User: A proline set between a cysteine and a histidine marks a loop on this bacterial DUF4280 domain-containing protein. What makes an antibody Fv suit the site around it?

The target is: MGSFILQFGCTILCPHGGVTNVVTTNSRVRVSGSFALLATDTYTITGCPFTTPAGSHPCVTIQWQNEAKRVKVSGNPVLLQTSIGLCKAADGVVQGTALITGVQTRVRGM

The starting Fv is: VH: EVQLQQSGPELVKPGASVKMSCKASGYTFTSHMVHWVKQKPGQGLEWIGYIFARLDVTKYNEKFKGKATLTSDKSSSTAYMELSSLTSEDSAVYYCARESYEDYWGQGTLVTVSA VL: DIVMTQSPATLSVTPGDRVSLSCRASQSILYLLHWYRQKSHESPRLLIKYTSELLSGIPSRFSGSGSGSDFTLSINSVEPEDVGVYYCQNDNSNNFTFGSGTKLEIK

The predicted pose of the binder on its target:
């Protein structure tokens, strides 16, 4: 049973409200009119207000897990709605998982 | 200094609706998700859903779709949950909580559904 | 949906005992697992986040371990104040679930 493929234009947030900008290398494969997102694309988070007792510690990047096993673009796995986005600070510390919304509901992958 | 103050207990009849509140203070309300959790007397914790007020994004546990409705008012830093078509199965304590570096829970709102 | 299974349901111990509470996820949640304790008539309190990170103010007798789908909360010398119900929680921003709880009580 597959899961919906993530596409350019969906909304990806860190749990603290930081917004993700995606730069994709996929120019070939579309789902619902937009390019599919790849695990190897660049995901940067801006505007995260997260703090620790030591001060400001914003999420800045996402590292993906549980990407598609079978559906790839030029050898790069696509992301699925069930993929887990680890939201990381600049020092590599994981501070939560990405919220994913606005996913197309017509095309599934594995 | 972070506080989540929940509205007082509710005694309601079957078939009615109830709306409870969770007022946040001591942090920027629009920068964090507010979760809602159910606990029936003597039973465990059940996650209902969350709301992220800045974008009006909600996520629900499938079990609670159609039962719970999450909203917020950014100007008052308040999250709301409405429960509809109440039955005795809805009698519980309902918590709001903010997930962050430090754990913050409201004190709970007791809902009692009685004929 | 991810199901979190805790065992045992109830654990009756003597002060000073070493105990281990088990939590199993129905599929891998990496290390995204938290432990809470709820004392009678109180809100839950977070003890350990991300499998093994103790929150400030939590005694060092508490520890957490595991990864993937199998996780353990350990108390190396139980004290009477440790009585309560312990819950594990999956922390995925798209899906949050609690385990069924383990009640820890003193004989």

Advisor: All the structures and binding effects here are computed, so they may be mistaken. Numbering is sequential along each chain, with binder residues marked heavy or light and the rest belonging to the target. That proline, P15, meets heavy M33, while the light chain lies along T97 to I100. Each variant is compared with the template, the best design so far.

User: What happens with heavy F52Y and light S93A?

Advisor: Predicted affinity decreases sharply. Heavy F52 in CDR-H2 rests on L13 and G17, and light S93 in CDR-L3 hydrogen-bonds to T97, but the variant has no reliable modelled placement. An added hydroxyl may suit that nonpolar patch poorly, though the swaps cannot be separated.

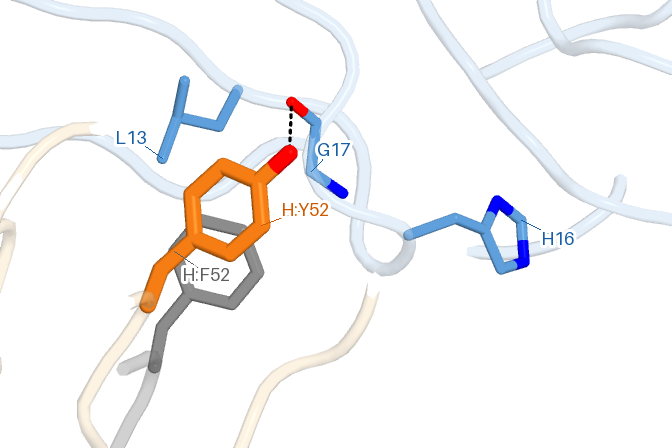
Heavy F52Y near target L13, H16 and G17, with the old side chain gray, the new one orange and target residues blue. Throughout, dashed lines are the polar contacts of just the one model drawn; some don't hold up in repeat predictions, and the text doesn't count them.

User: And light L30I with L32F, in CDR-L1?

Advisor: The pair is predicted to impair binding. Light I30 keeps Q65 and adds I84, while light F32 keeps L86 and T97 but loses I84. The Fv shifts, costing heavy Y101 its contact with F50 and light Y50 its hydrogen bond to G96. The new shapes may fit this surface less well.

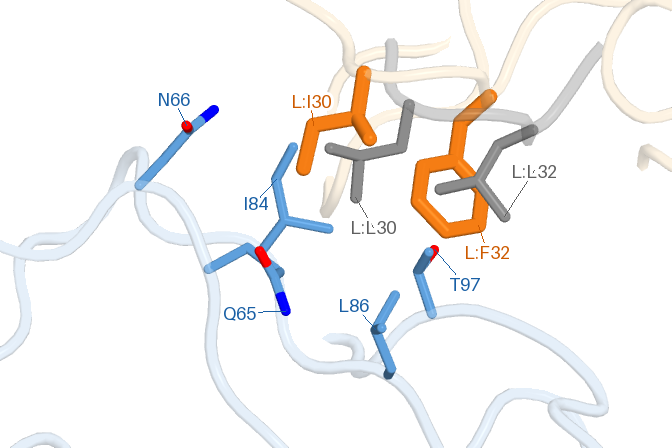
Light L30I and L32F beside target Q65, I84, L86 and T97.

User: What about heavy M33F alone?

Advisor: Predicted affinity is essentially unchanged. The methionine in CDR-H1 meets only P15, whereas the ring also covers L13, H16, G17 and L99. The wider coverage brings no clear gain, so the starting design remains the template.

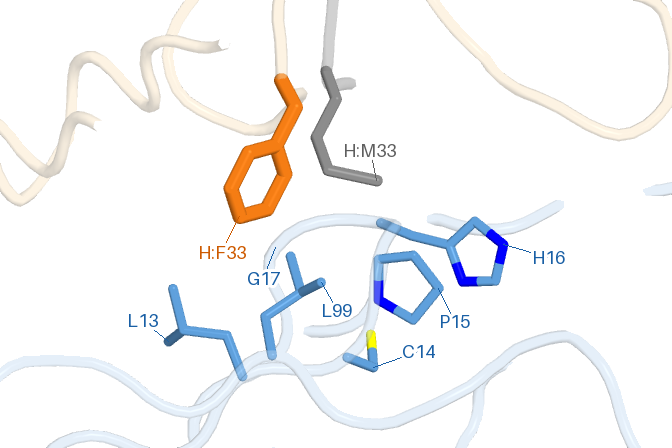
Heavy M33F with target L13 through G17 and L99.

User: How do heavy Y101E and light S93A fare?

Advisor: They leave predicted binding about level. Heavy Y101 in CDR-H3 lies against F50, T52 and P53, while the glutamate only grazes Q95. Light A93 keeps a backbone hydrogen bond to T97 and adds contact with L99. Neither the ring nor the serine hydroxyl looks essential, which casts suspicion on heavy F52Y in the first variant.

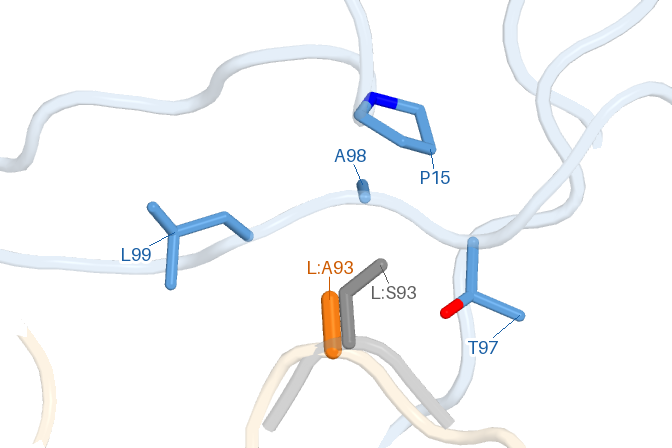
Light S93A near target P15, T97, A98 and L99.

User: Suppose heavy F52R and S100G come with light T51A.

Advisor: Predicted affinity decreases greatly. Heavy S100 only brushes F50 in the template, light T51 has no consistent contact, and the variant cannot be placed with confidence. Replacing the ring on L13 and G17 with a charged group is a plausible cause, though it is not isolated.

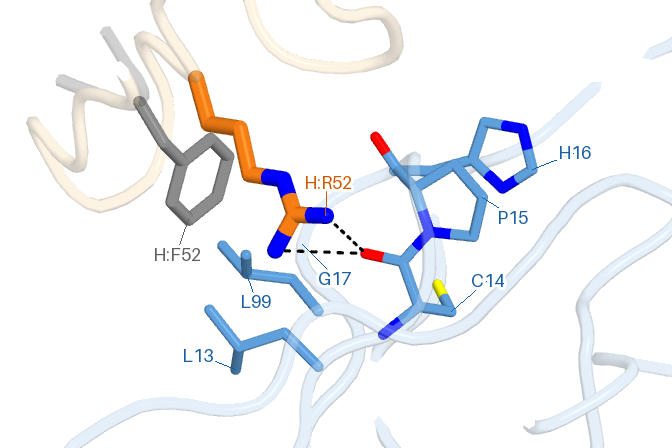
Heavy F52R facing target L13 through G17 and L99.

User: What does light L30Q do?

Advisor: This single swap is predicted to impair binding severely. The leucine sits against Q65, and with glutamine no dependable complex emerges. A nonpolar side chain may help seat CDR-L1, but one contact hardly explains so large an effect.

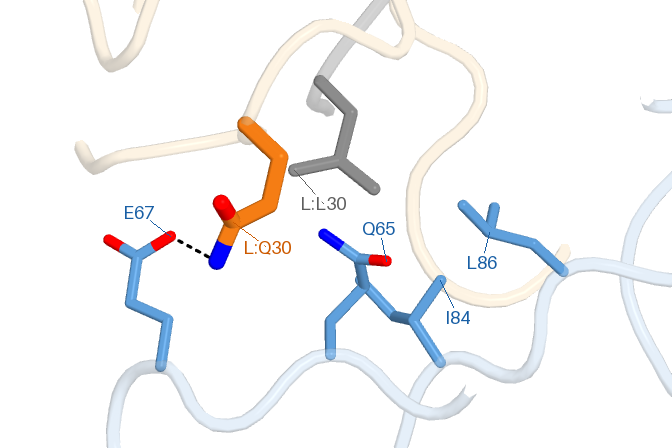
Light L30Q near target Q65, E67, I84 and L86.

User: And heavy M33F together with light S93G and N94Q?

Advisor: Predicted affinity increases, and this becomes the template. Heavy F33 covers L13, P15 and L99. Light G93 retains the backbone hydrogen bond to T97, and light D91 gains one. Light Q94 touches T82, giving up the asparagine's bonds to A98 and I100. Since heavy M33F alone is neutral, the CDR-L3 swaps probably contribute, perhaps by letting that loop settle differently.

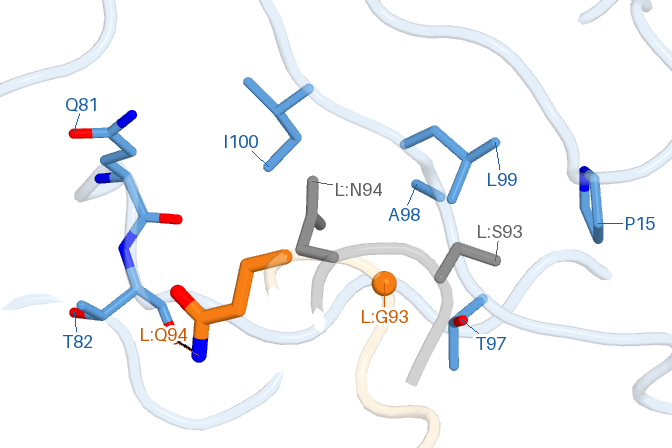
Light S93G and N94Q with target P15, Q81, T82 and T97 through I100.

User: Does heavy T58I matter?

Advisor: Predicted binding hardly moves, and the template stays. Both side chains merely skim T101, so this CDR-H2 position seems peripheral. Nearby, heavy V57 trades T101 for L13, which heavy F52 lets go.

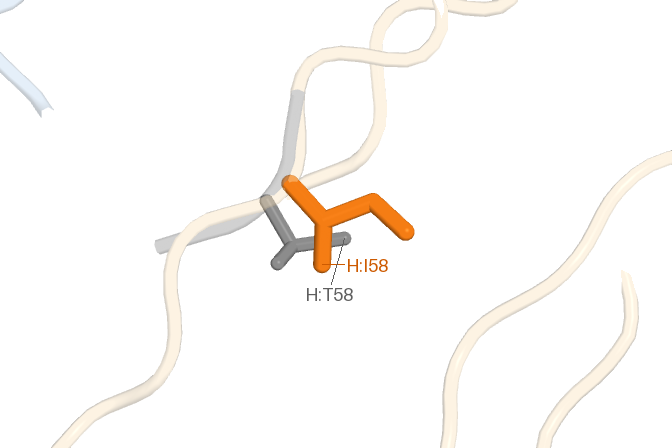
Heavy T58I, with no target residue close enough to be drawn.

User: What about heavy L55F, in the same loop?

Advisor: It is predicted to impair binding. The leucine contacts L13, and the phenylalanine reaches both L13 and V19. The added contact does not explain the decline, though a rigid ring may be harder to accommodate here.

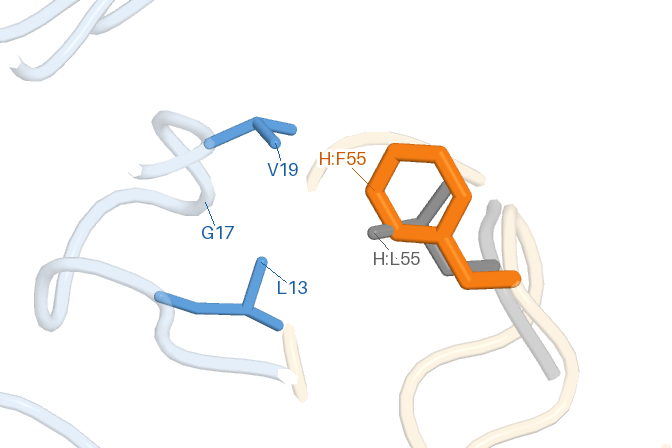
Heavy L55F beside target L13, G17 and V19.

User: How about heavy S31K with S100G?

Advisor: Together they are predicted to improve binding, and both enter the template. Their own contacts are faint: heavy S31 brushes H16, the lysine also skims G17 and P49, and heavy G100 grazes F50 where serine has no stable contact. The benefit may be indirect, since heavy F33 gains H16 and G17, and heavy E99 gains H16.

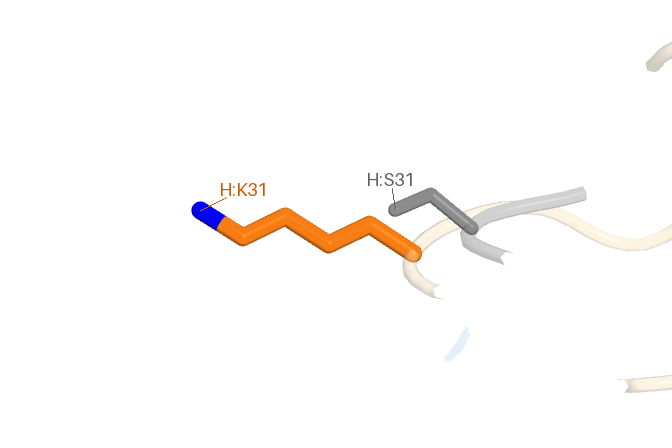
Heavy S31K, with no target residue near enough to be shown.

User: What follows from heavy Y50R and light L30F?

Advisor: Predicted affinity decreases steeply. Heavy Y50 in CDR-H2 leans on L99, whereas arginine only skims it and its surroundings. Light F30 keeps Q65 and adds I84. Despite some new contacts elsewhere, heavy F33 loses L13, H16 and G17. A charge beside L99 may unsettle the interface, but light position 30 is also sensitive, so either swap could be responsible.

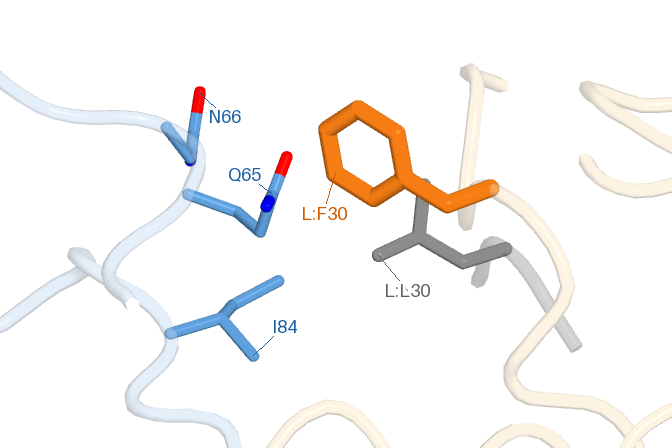
Light L30F near target Q65, N66 and I84.

User: And light N92F?

Advisor: This swap increases predicted affinity and joins the template. The asparagine in CDR-L3 touches I84, while the ring spans I84 and T97, plausibly covering their nonpolar surfaces better. CDR-L1 also rearranges its contacts. Light Y31 meets V94 and hydrogen-bonds to its backbone, light L32 moves from I84 and L86 to G96, and light L30 leaves Q65.

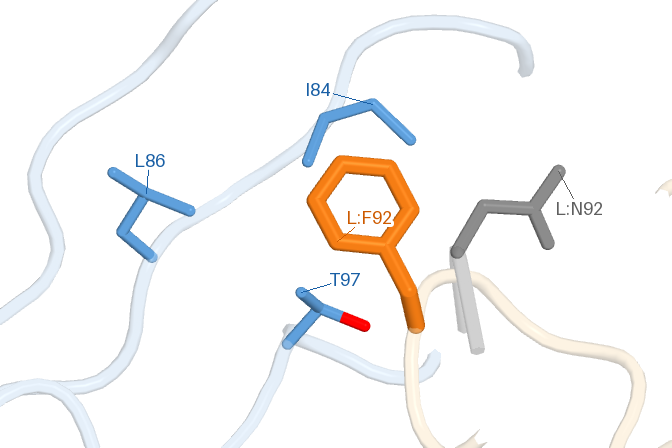
Light N92F with target I84, L86 and T97.

User: What of heavy F52S, V57L and Y101W?

Advisor: The trio is predicted to impair binding. Heavy L57 still meets T101, and heavy W101 keeps F50, T52 and P53, but the small serine abandons L13 and G17. Heavy L55 picks up L13 and V19, while heavy F33 loses H16 and light Q94 loses packing against I100. The missing ring at heavy 52 is the likeliest cause.

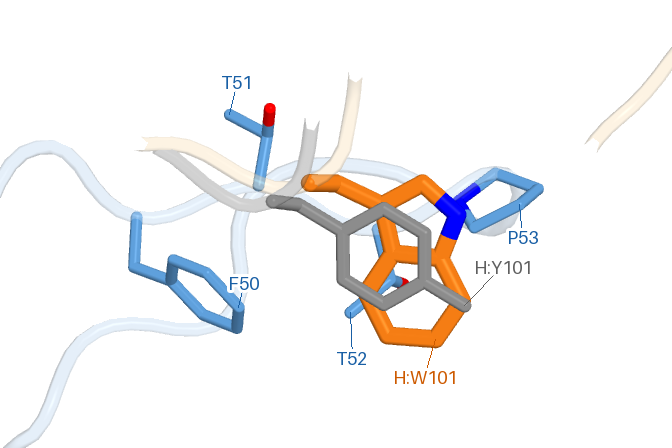
Heavy Y101W against target F50, T51, T52 and P53.

User: Do heavy H32Y and V34I change anything?

Advisor: Predicted affinity holds roughly steady, so neither is kept. Either ring at heavy 32 rests on P49, and neither side chain at heavy 34 consistently reaches the target. Heavy V57 gains L13 as heavy E99 loses H16.

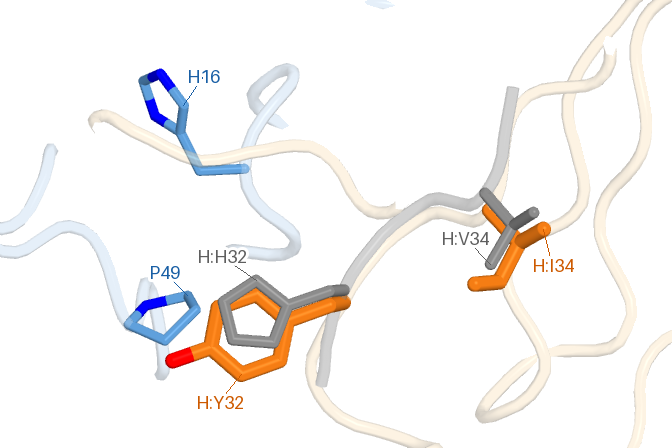
Heavy H32Y and V34I near target H16 and P49.

User: What about heavy F33V with light Y31M?

Advisor: There is little predicted difference, and the template stands. Valine only grazes the patch around P15 that the ring covers, and methionine loses both the packing and the hydrogen bond at V94. New contacts from heavy L55 to V19 and heavy V57 to T11 may compensate, or those two rings may matter less than their contacts suggest.

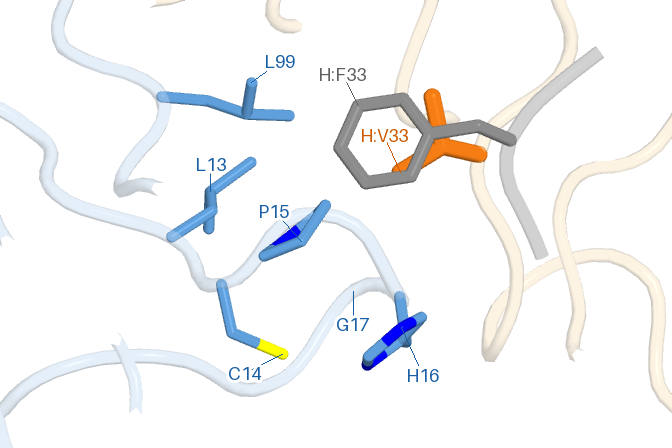
Heavy F33V with target L13 through G17 and L99.

User: And light Y31R, Y50N and G93N?

Advisor: Predicted affinity decreases. Light R31 loses V94, and light N50 in CDR-L2 gives up the tyrosine's packing on F50 and Q95 and its bond to the Q95 backbone. Light N93 keeps the T97 bond and adds I84, while light F96 loses L99. Removing both tyrosines may leave this loop poorly held, although no swap is isolated.

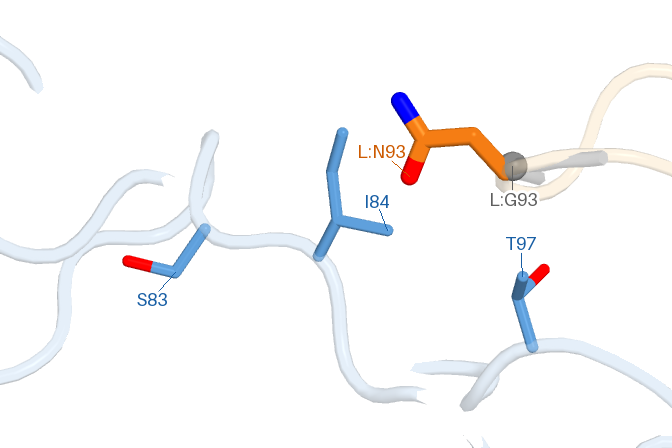
Light G93N near target S83, I84 and T97.

User: Which design comes out best?

Advisor: The template carrying heavy S31K, M33F and S100G with light N92F, S93G and N94Q. It is predicted to bind far better than the start, with a confidently modelled interface.

Its sequence is: VH: EVQLQQSGPELVKPGASVKMSCKASGYTFTKHFVHWVKQKPGQGLEWIGYIFARLDVTKYNEKFKGKATLTSDKSSSTAYMELSSLTSEDSAVYYCAREGYEDYWGQGTLVTVSA VL: DIVMTQSPATLSVTPGDRVSLSCRASQSILYLLHWYRQKSHESPRLLIKYTSELLSGIPSRFSGSGSGSDFTLSINSVEPEDVGVYYCQNDFGQNFTFGSGTKLEIK

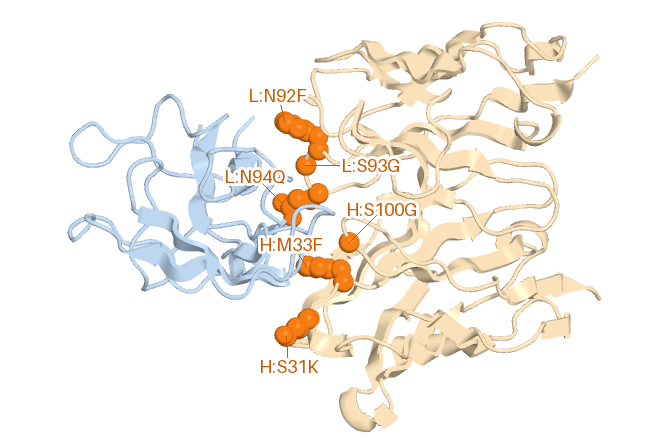
The whole final complex, with the target pale blue, the binder pale orange and side chains differing from the start as orange spheres.

User: So what does this target want from a binder?

Advisor: The predictions favor nonpolar cover over L13, P15, G17 and L99, supplied by heavy F52, Y50 and F33. Heavy F52 looks hardest to replace, though it never changes alone, while heavy 33 also accepts smaller nonpolar side chains. Heavy Y101 covers the F50 to P53 loop but appears replaceable.

On the light chain, they favor phenylalanine at 92 against I84 and T97, the clearest gain from a single swap. Hydrogen bonds run along the neighboring stretch, from light Y31 to V94, light Y50 to Q95, light G93 to T97 and light Q94 to I100. Glycines at light 93 and heavy 100 and lysine at heavy 31 are favored only as parts of combinations.

The predictions argue against glutamine at light 30, where leucine is the safest choice, and against phenylalanine at heavy 55. Less directly, they disfavor polar or charged replacements at heavy 50 and 52, and removing light Y31 and Y50 together. Extra contacts alone do not reliably increase predicted affinity.